Scientist: A lysine on one of the target's loops sits between two antibody aspartates, with an arginine close by. The target is a PAAR domain-containing protein from Cupriavidus, and the binder is an Fv.

Target: MKSPIRLGDALEYGGQVTSASPTMKFMSRPLARKGDSALCARHGSTTIAEGNGAFPDQDGRPVAMHHHRCACGCRLISSLQNVHIA

Starting design: VH: EVQLVESGGGLVQPGGSLRLSCAASGFTFSDFDIHWVRQAPGKGLEWVASIDNPRGSTYYADSVKGRFTISADTSKNTAYLQMNSLRAEDTAVYYCARDAEDEGDPSGYWGQGTLVTVSS VL: DIQMTQSPSSLSASVGDRVTITCRASQSVFIGLAWYQQKPGKAPKLLIYSASSLQSGVPSRFSGSRSGTDFTLTISSLQPEDFATYYCQQDLSLPWTFGQGTKVEIK

A model of the two together, with the target as the first chain:
């Protein structure tokens, strides 16, 4: 399983995730979902376009994973890649 | 060292009220969620309520919605659980707990608990 | 809500035995799974966090593992102080949910 995306995680060309789940957190940072907002350094305001359907939050929205894309086409970079390898 | 100390438990009649306190030390209180978890005598663990201190949001188990209110005073590093309209099934030891921090401050810091007994 | 199904409900074992306890989550919780030990009259004590990370001060005979939504607590060589009740908990999503517990008793 690839690592989930959290609030504040980066986009591949700069920027960060700006909204996330109200009820799902890992290590104090909320998990981002398909449809959550992001600011891309290249493209400005955008939304997360992909998520893992096997991993929903309580609203049924899929959690976004490492390398899932925003609507602008840029990929998300998880801050948790080292933790799940432990 | 992270510490959480619960207080305010006691004996109360059905329909009564109590306020529990969770005094925190050893971490930046306003950065962490605080949770209340209870354990009825001889039973398992049940989540009751949470406060997201960074964002101010509160969350409740269905069994306590409308009767219990979680709050926090960051100037005192203290969380509270106001329990109204108490019922016999609310009898339990109440623990407060803190979330993990990113990269090396693990979850699962719990206080020692405070007993609430709701009895006629 | 994410249900945590813990098994067995109880087991009997001798000092020196290898003990395994399992938990299954009803959906993905990533690695947001903790294991606790509880003795009568005491608060739960954290053993394992993030599925497999050993809490500071916990003996290395305790270990945790994950395979998908299946989680295992292992005690490699049971000691007299390990007779207690053990709980799993998912802490990824509110509401937090716990397994029903496993009582480990002296055979």
């Amino acid at each position: 399983m690839k690592s989930p995306i959290r609030l504040g995680d980066a986009l591949e060309y700069g920027g960060q995730v700006t909204s996330a789940s109200p009820t799902m957190k890992f290590m104090s940072r909320p998990l981002a979902r398909k449809g959550d907002s992001a600011l891309c350094a290249r493209h400005g305001s955008t939304t997360i376009a992909e998520g893992n359907g096997a991993f929903p939050d309580q609203d049924g929205r899929p959690v976004a994973m490492h390398h899932h894309r925003c609507a602008c086409g840029c990929r998300l970079i998880s801050s948790l890649q080292n933790v799940h390898i432990a | 060292e992270v510490q959480l100390v619960e207080s305010g438990g006691g004996l109360v009649q059905p329909g009564g009220s109590l306020r529990l306190s969770c005094a925190a030390s050893g971490f930046t209180f306003s950065d962490f969620d605080i949770h209340w978890v209870r354990q009825a005598p001889g039973k398992g663990l049940e989540w009751v309520a949470s406060i997201d201190n960074p964002r101010g949001s509160t969350y409740y188990a269905d069994s306590v919605k409308g009767r219990f209110t979680i709050s926090a005073d960051t100037s005192k590093n203290t969380a509270y659980l106001q329990m109204n309209s108490l019922r016999a099934e609310d009898t339990a030891v109440y623990y407060c707990a803190r979330d993990a921090e990113d990269e090396g401050d693990p979850s699962g810091y719990w206080g020692q608990g405070t007993l609430v007994t709701v009895s006629s | 809500d994410i249900q945590m199904t813990q098994s067995p409900s109880s087991l009997s074992a001798s000092v020196g035995d290898r003990v395994t306890i399992t938990c299954r989550a009803s959906q993905s919780v990533f690695i947001g799974l903790a294991w606790y030990q509880q003795k009568p009259g005491k608060a739960p004590k954290l053993l394992i966090y993030s599925a497999s990370s050993l809490q500071s001060g916990v003996p290395s005979r305790f270990s945790g593992s994950r395979s998908g939504t299946d989680f295992t607590l292992t005690i490699s060589s049971l000691q007299p102080e390990d007779f207690a009740t053990y709980y799993c908990q998912q802490d990824l999503s509110l509401p937090w949910t716990f397994g029903q517990g496993t009582k480990v008793e002296i055979k």

Colleague: That's target K25, salt-bridged to heavy-chain D33 and D52. Every structure and outcome here is a model's prediction, with nothing measured at the bench. Numbering runs sequentially along each chain, and residues given without a chain belong to the target.

Scientist: Would you keep light-chain S93L with L94H, or drop it?

Colleague: Drop it; predicted binding suffers badly. In the parent, our best design so far, light-chain S93 rests against M24 and light-chain L94 makes a backbone hydrogen bond with T23. The variant has no reliable placement, so the cause is unclear.

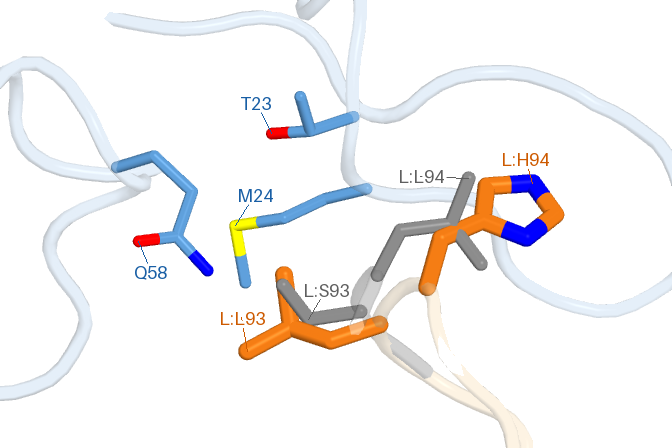
Light-chain S93L and L94H near T23, M24 and Q58, with old side chains gray, new ones orange and target residues blue. Only one of the repeated predictions is pictured each time, with dashes for its possible hydrogen bonds; the discussion ignores those that don't recur across predictions.

Scientist: What do heavy-chain D102S and light-chain S93K do to binding strength?

Colleague: Predicted strength falls sharply, and the pose becomes uncertain. Heavy-chain D102 forms salt bridges with R6 and R29, which serine cannot do. That may matter, but the lysine introduced beside M24 could also contribute.

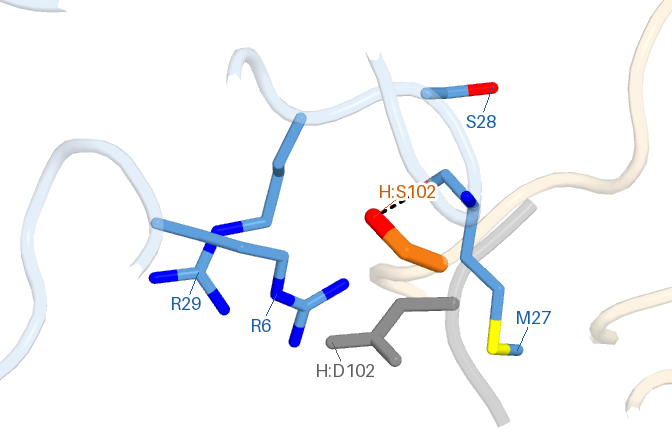
Heavy-chain D102S with target R6, M27, S28 and R29.

Scientist: Would heavy-chain R55W with light-chain Q27A loosen the hold?

Colleague: Yes, the predicted hold is far looser, with no dependable pose. Heavy-chain R55 lies against P30, and light-chain Q27 hydrogen-bonds to the P56 backbone. Tryptophan removes a like charge near K25 but adds bulk, while alanine gives up side-chain hydrogen bonding.

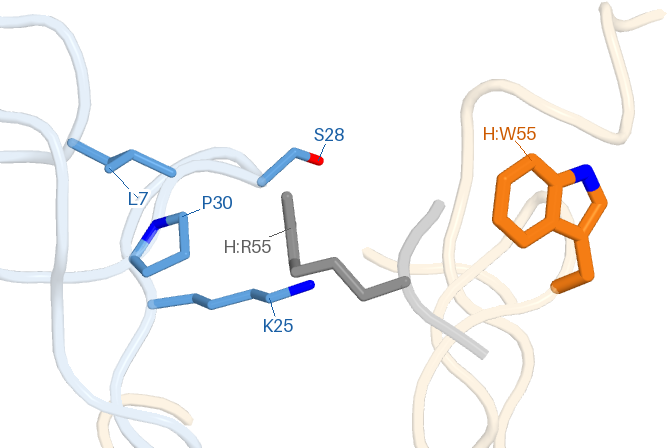
Heavy-chain R55W, laid onto the parent's pose, near L7, K25, S28 and P30.

Scientist: Is light-chain L92Q with L94H bad news?

Colleague: Yes, very bad for predicted binding, and the model cannot settle on a placement. Light-chain L92 nestles among M24, F26, L31 and F55, a greasy patch that probably suits glutamine poorly. But L94H also appears in the first round, so it remains a suspect.

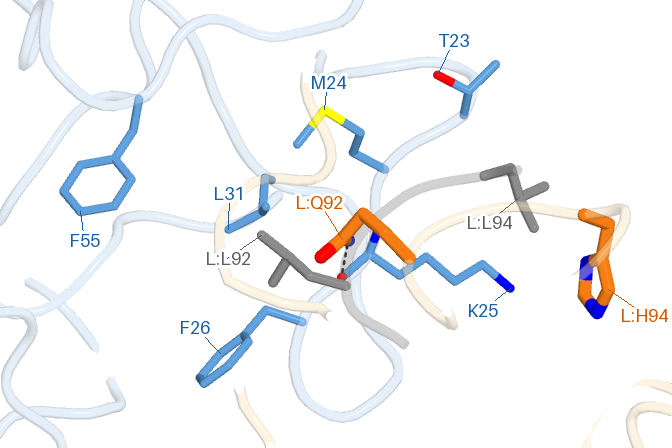
Light-chain L92Q and L94H with T23, M24, K25, F26, L31 and F55.

Scientist: Keep or drop heavy-chain E101D with D102E?

Colleague: Keep it; predicted binding improves, and this becomes the parent. Heavy-chain 101 only grazes M27 and S28 either way. The longer heavy-chain E102 leans on R29 but loses the aspartate's salt bridges and M27 contacts. Heavy-chain A100 loses its bond to S28, while light-chain S28 gains a backbone bond with A54. These contacts don't readily explain the gain.

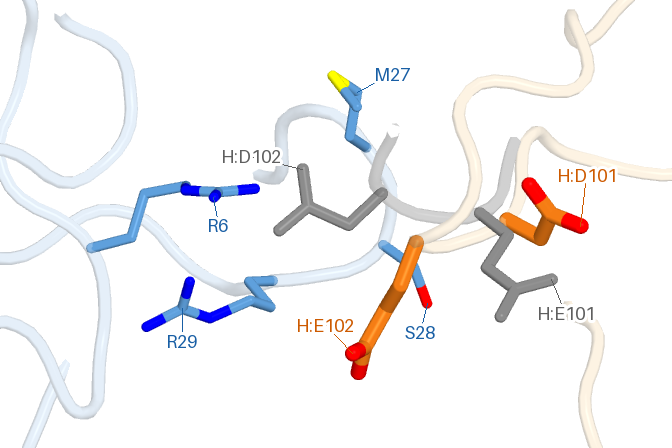
Heavy-chain D102E and E101D near R6, M27, S28 and R29.

Scientist: What's the impact of heavy-chain D101E with light-chain F30I?

Colleague: Predicted binding weakens greatly, leaving no trustworthy pose. The heavy-chain reversion affects a marginal contact, whereas light-chain F30 spans P4, F26, F55, L80 and I85. I suspect isoleucine cannot cover that hydrophobic surface as a flat ring does.

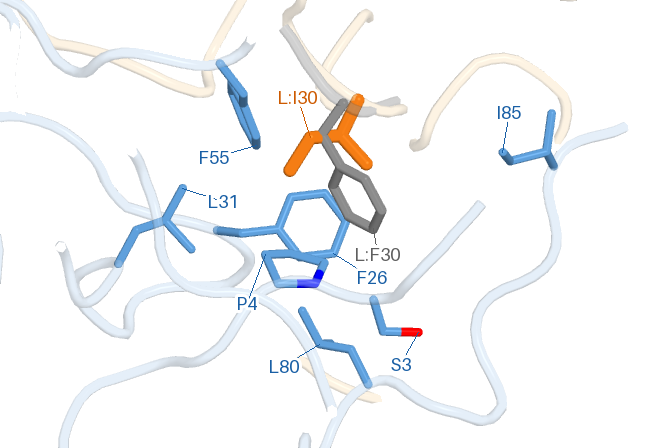
Light-chain F30I among S3, P4, F26, L31, F55, L80 and I85.

Scientist: Would you expect heavy-chain A100Q with E102D to loosen the hold?

Colleague: Yes, it loosens in the prediction. Glutamine reaches M27 where alanine only brushes S28, but the shorter acid withdraws from R29, and light-chain L94 loses its packing against T23. The new contact apparently doesn't compensate.

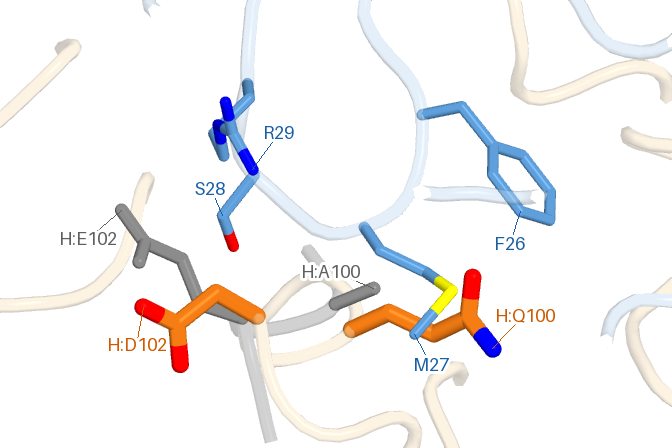
Heavy-chain E102D and A100Q beside F26, M27, S28 and R29.

Scientist: Does light-chain I31V with D91Y spell trouble?

Colleague: Yes, predicted binding suffers. Valine still meets F26, and tyrosine, like the aspartate before it, hardly engages the target. Light-chain F30 gains V83, but light-chain S28 loses its backbone bond with A54. Removing an acid near K25 might also cost something.

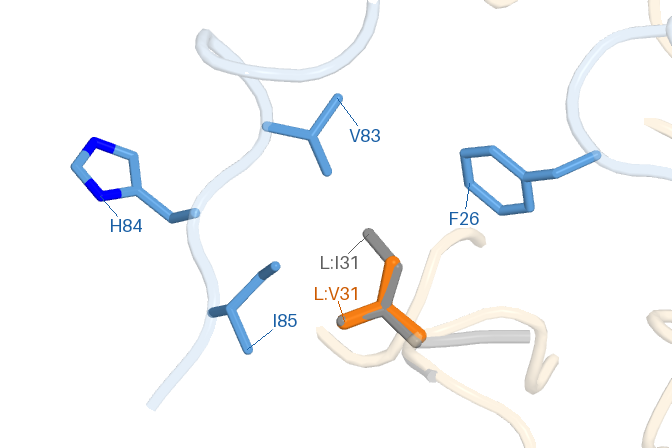
Light-chain I31V near F26, V83, H84 and I85.

Scientist: Would you keep light-chain S28F with S53N?

Colleague: Yes; predicted binding improves, so both enter the parent. Light-chain F28 retains the F55 contact and reaches M1, though light-chain Q27 loses its packing against P56. Light-chain 53 has no lasting target contact in either form. Added hydrophobic coverage is the likelier explanation, although the mutations aren't separated.

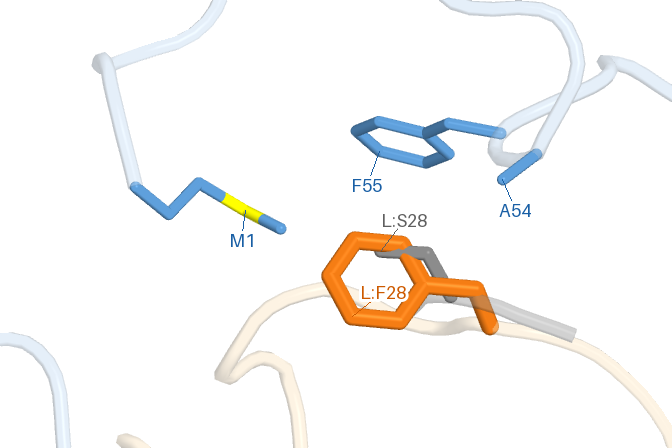
Light-chain S28F with M1, A54 and F55.

Scientist: How do heavy-chain D33W and Y59N affect binding strength?

Colleague: Predicted strength is about the same, so the parent stays. Tryptophan replaces the K25 salt bridge with packing against K25 and S28, plus a hydrogen bond to the S28 backbone. Asparagine keeps tyrosine's bond to P22 without its packing. Heavy-chain D52 also releases K25, but heavy-chain D99 pairs with it instead, perhaps balancing the losses.

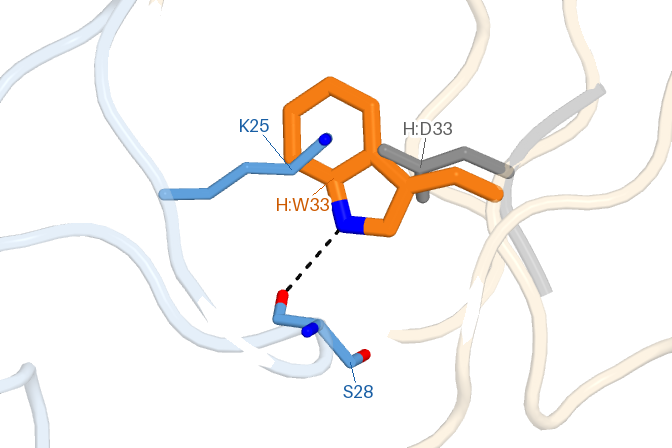
Heavy-chain D33W beside K25 and S28.

Scientist: Would heavy-chain R55K with light-chain A51L weaken the grip?

Colleague: Yes, drastically in the prediction, and no convincing pose emerges. Heavy-chain R55 now bonds to the S28 backbone as well as touching P30; lysine keeps the charge but lacks arginine's broad hydrogen-bonding group. Light-chain A51 has no steady target contact, though leucine could disturb neighbouring loops.

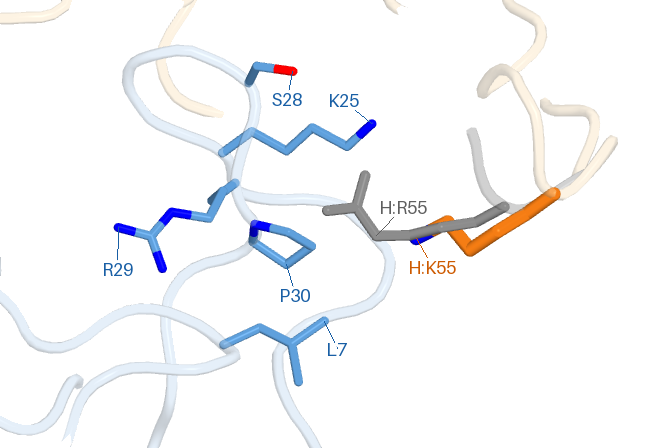
Heavy-chain R55K, laid onto the parent's pose, near L7, K25, S28, R29 and P30.

Scientist: Is heavy-chain D33E with light-chain F30V bad news?

Colleague: Yes, predicted binding drops steeply, with the placement unresolved. Glutamate keeps the charge facing K25, while valine removes the ring lying against P4, F26, F55 and I85. Since heavy-chain 33 accepts tryptophan in another pairing, I suspect the lost ring more.

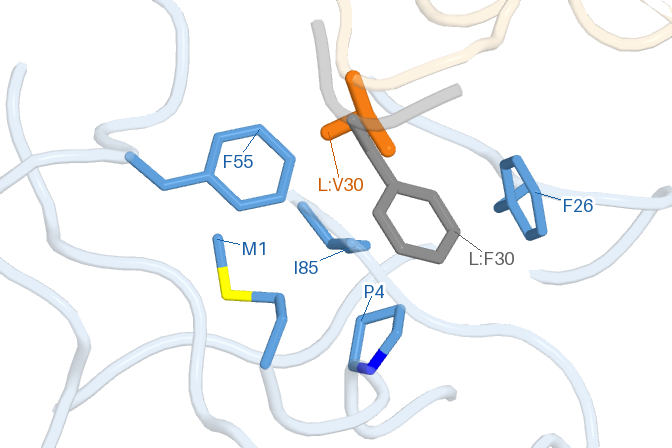
Light-chain F30V with M1, P4, F26, F55 and I85.

Scientist: Keep or drop heavy-chain D101T with light-chain F30M?

Colleague: Drop it; predicted binding is far weaker. Threonine stays peripheral, and methionine still reaches P4, F26 and F55 but misses I85. Light-chain L92 loses F26 and heavy-chain E102 loses its R29 packing, although heavy-chain A100 regains its S28 bond. Hydrophobicity alone seems insufficient at light-chain 30.

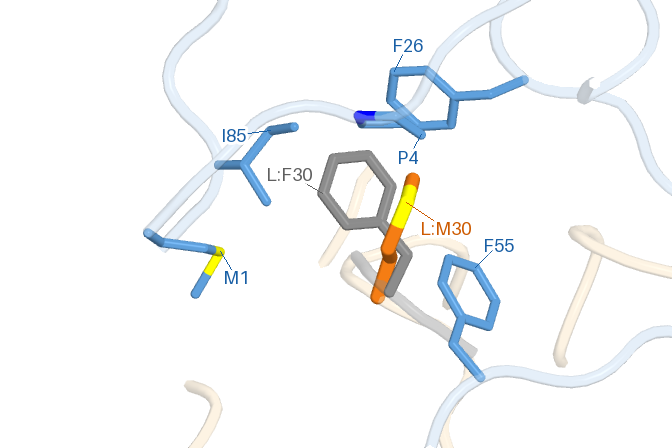
Light-chain F30M with M1, P4, F26, F55 and I85.

Scientist: What's the effect of light-chain L92I with P95L?

Colleague: Predicted binding strengthens, making this the parent. Isoleucine keeps the K25 backbone bond and contacts with F26, L31 and F55, though both it and light-chain S93 leave M24. Leucine reaches Q58, where proline has no steady contact. Heavy-chain R55 also gains bonds to the S21 and P22 backbones. The interface seems to resettle, and neither mutation earns sole credit.

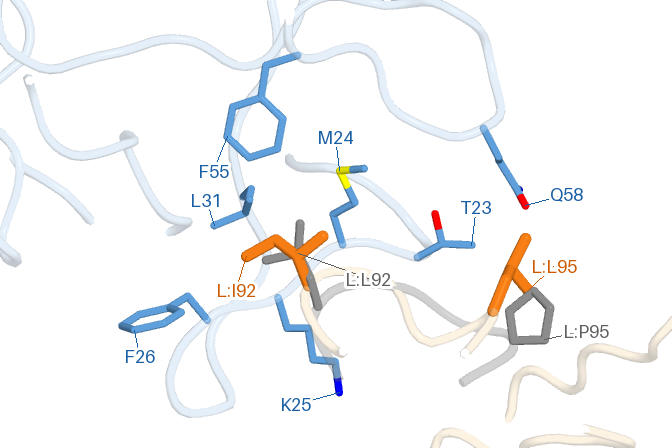
Light-chain L92I and P95L with T23, M24, K25, F26, L31, F55 and Q58.

Scientist: Would you expect heavy-chain R55Y with light-chain Q27F to loosen things?

Colleague: Yes, the modelled hold is much looser. Tyrosine only skims L7 and P30, forfeiting arginine's bonds to S21 and P22. Phenylalanine spreads across M24, P56, D57 and Q58 but loses the P56 hydrogen bond, and light-chain F28 comes away from A54. Extra surface contact apparently cannot replace those bonds.

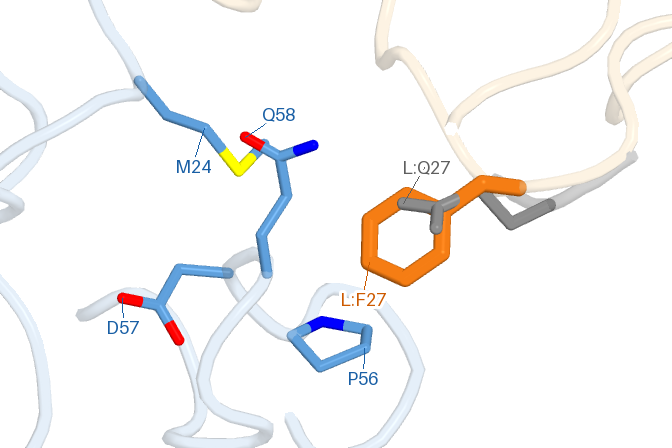
Light-chain Q27F, with the parent laid onto the new pose, near M24, P56, D57 and Q58.

Scientist: Is heavy-chain D101R with E102D bad news?

Colleague: No, it's roughly neutral for predicted binding, and the parent stays. In that parent, heavy-chain E102 salt-bridges R29 and bonds to S28; aspartate loses both interactions. Arginine settles against S28 despite the nearby positive K25, and heavy-chain E103 picks up M27, possibly compensating.

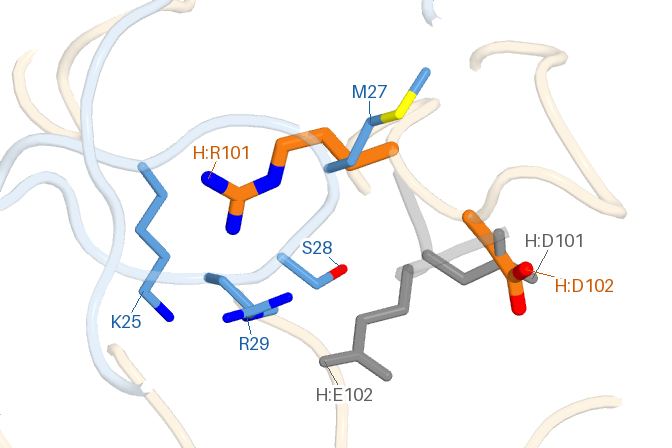
Heavy-chain D101R and E102D near K25, M27, S28 and R29.

Scientist: Would you keep heavy-chain E102D with light-chain F30P?

Colleague: No; predicted binding suffers heavily. This time aspartate forms salt bridges with R6 and R29. But where light-chain F30 covers M1, S3, P4, F26, F55 and I85, proline retains only F55. Light-chain F28 also loses its A54 bond, and light-chain R66 leaves M1. That points toward the missing ring.

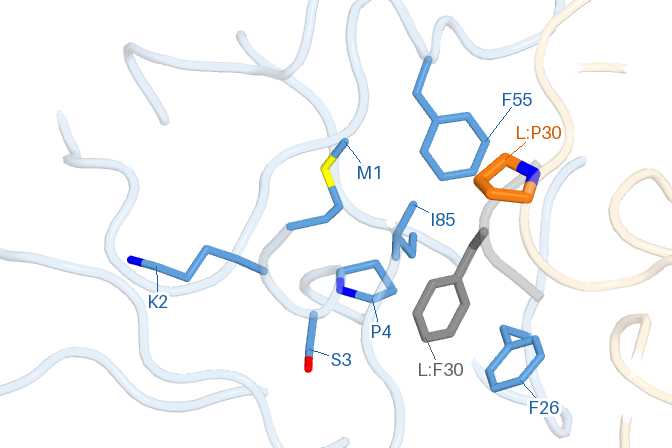
Light-chain F30P with M1, K2, S3, P4, F26, F55 and I85.

Scientist: What do heavy-chain G104S and light-chain I92Q do?

Colleague: Predicted binding weakens. Glutamine hydrogen-bonds to the K25 backbone and touches F55, but loses isoleucine's contacts with F26 and L31, consistent with a hydrophobic preference. Serine lacks even glycine's faint M27 contact, heavy-chain A100 loses its S28 bond, and heavy-chain E102 shifts its packing from R29 to M27, so either mutation may contribute.

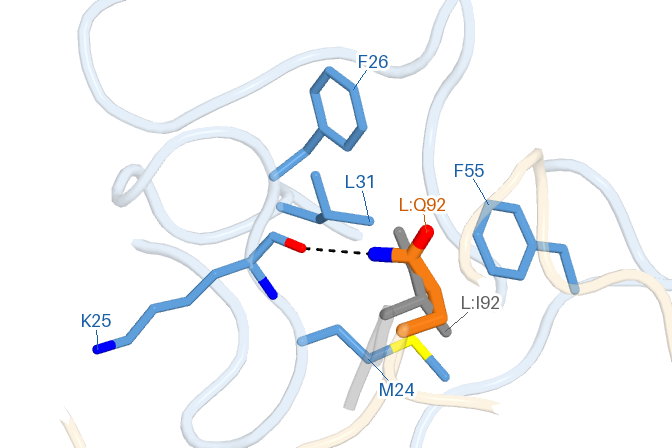
Light-chain I92Q with M24, K25, F26, L31 and F55.

Scientist: Which design comes out best overall?

Colleague: The one carrying heavy-chain E101D and D102E with light-chain S28F, S53N, L92I and P95L. Its predicted binding is far better than the start's, and its modelled interface is confident.

Final design: VH: EVQLVESGGGLVQPGGSLRLSCAASGFTFSDFDIHWVRQAPGKGLEWVASIDNPRGSTYYADSVKGRFTISADTSKNTAYLQMNSLRAEDTAVYYCARDADEEGDPSGYWGQGTLVTVSS VL: DIQMTQSPSSLSASVGDRVTITCRASQFVFIGLAWYQQKPGKAPKLLIYSASNLQSGVPSRFSGSRSGTDFTLTISSLQPEDFATYYCQQDISLLWTFGQGTKVEIK

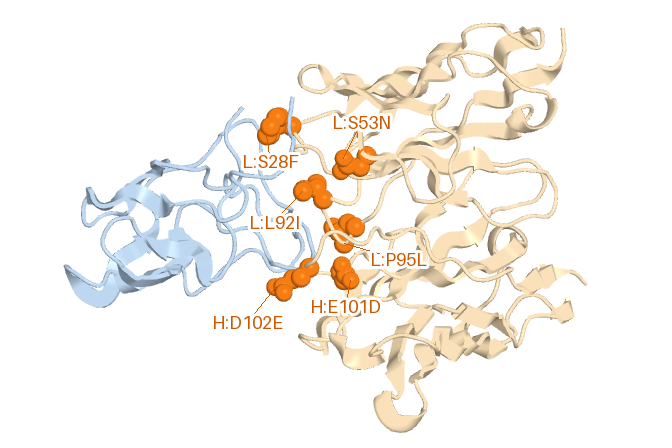
The whole final complex, with the target pale blue, the binder pale orange and side chains that differ from the start as orange spheres.

Scientist: So what does this target want from a binder?

Colleague: Mutations come in pairs, so each preference is an inference. The predictions favor covering the hydrophobic patch around F26 and F55 with phenylalanines at light-chain 28 and 30 and a branched hydrocarbon, such as isoleucine, at light-chain 92. Light-chain L95 extends that coverage to Q58.

They also favor acids facing K25 and R29, supplied here by heavy-chain D33, D52 and E102, though those pairings can rearrange. Exposed target backbone needs partners: heavy-chain R55 and Y59 around P22, light-chain Q27 at P56, and the backbones of light-chain 92 and 94 at K25 and T23.

Avoid glutamine at light-chain 92, and be wary of histidine at light-chain 94 or replacing heavy-chain R55. Above all, keep the ring at light-chain 30: every variant without it is predicted to bind far worse.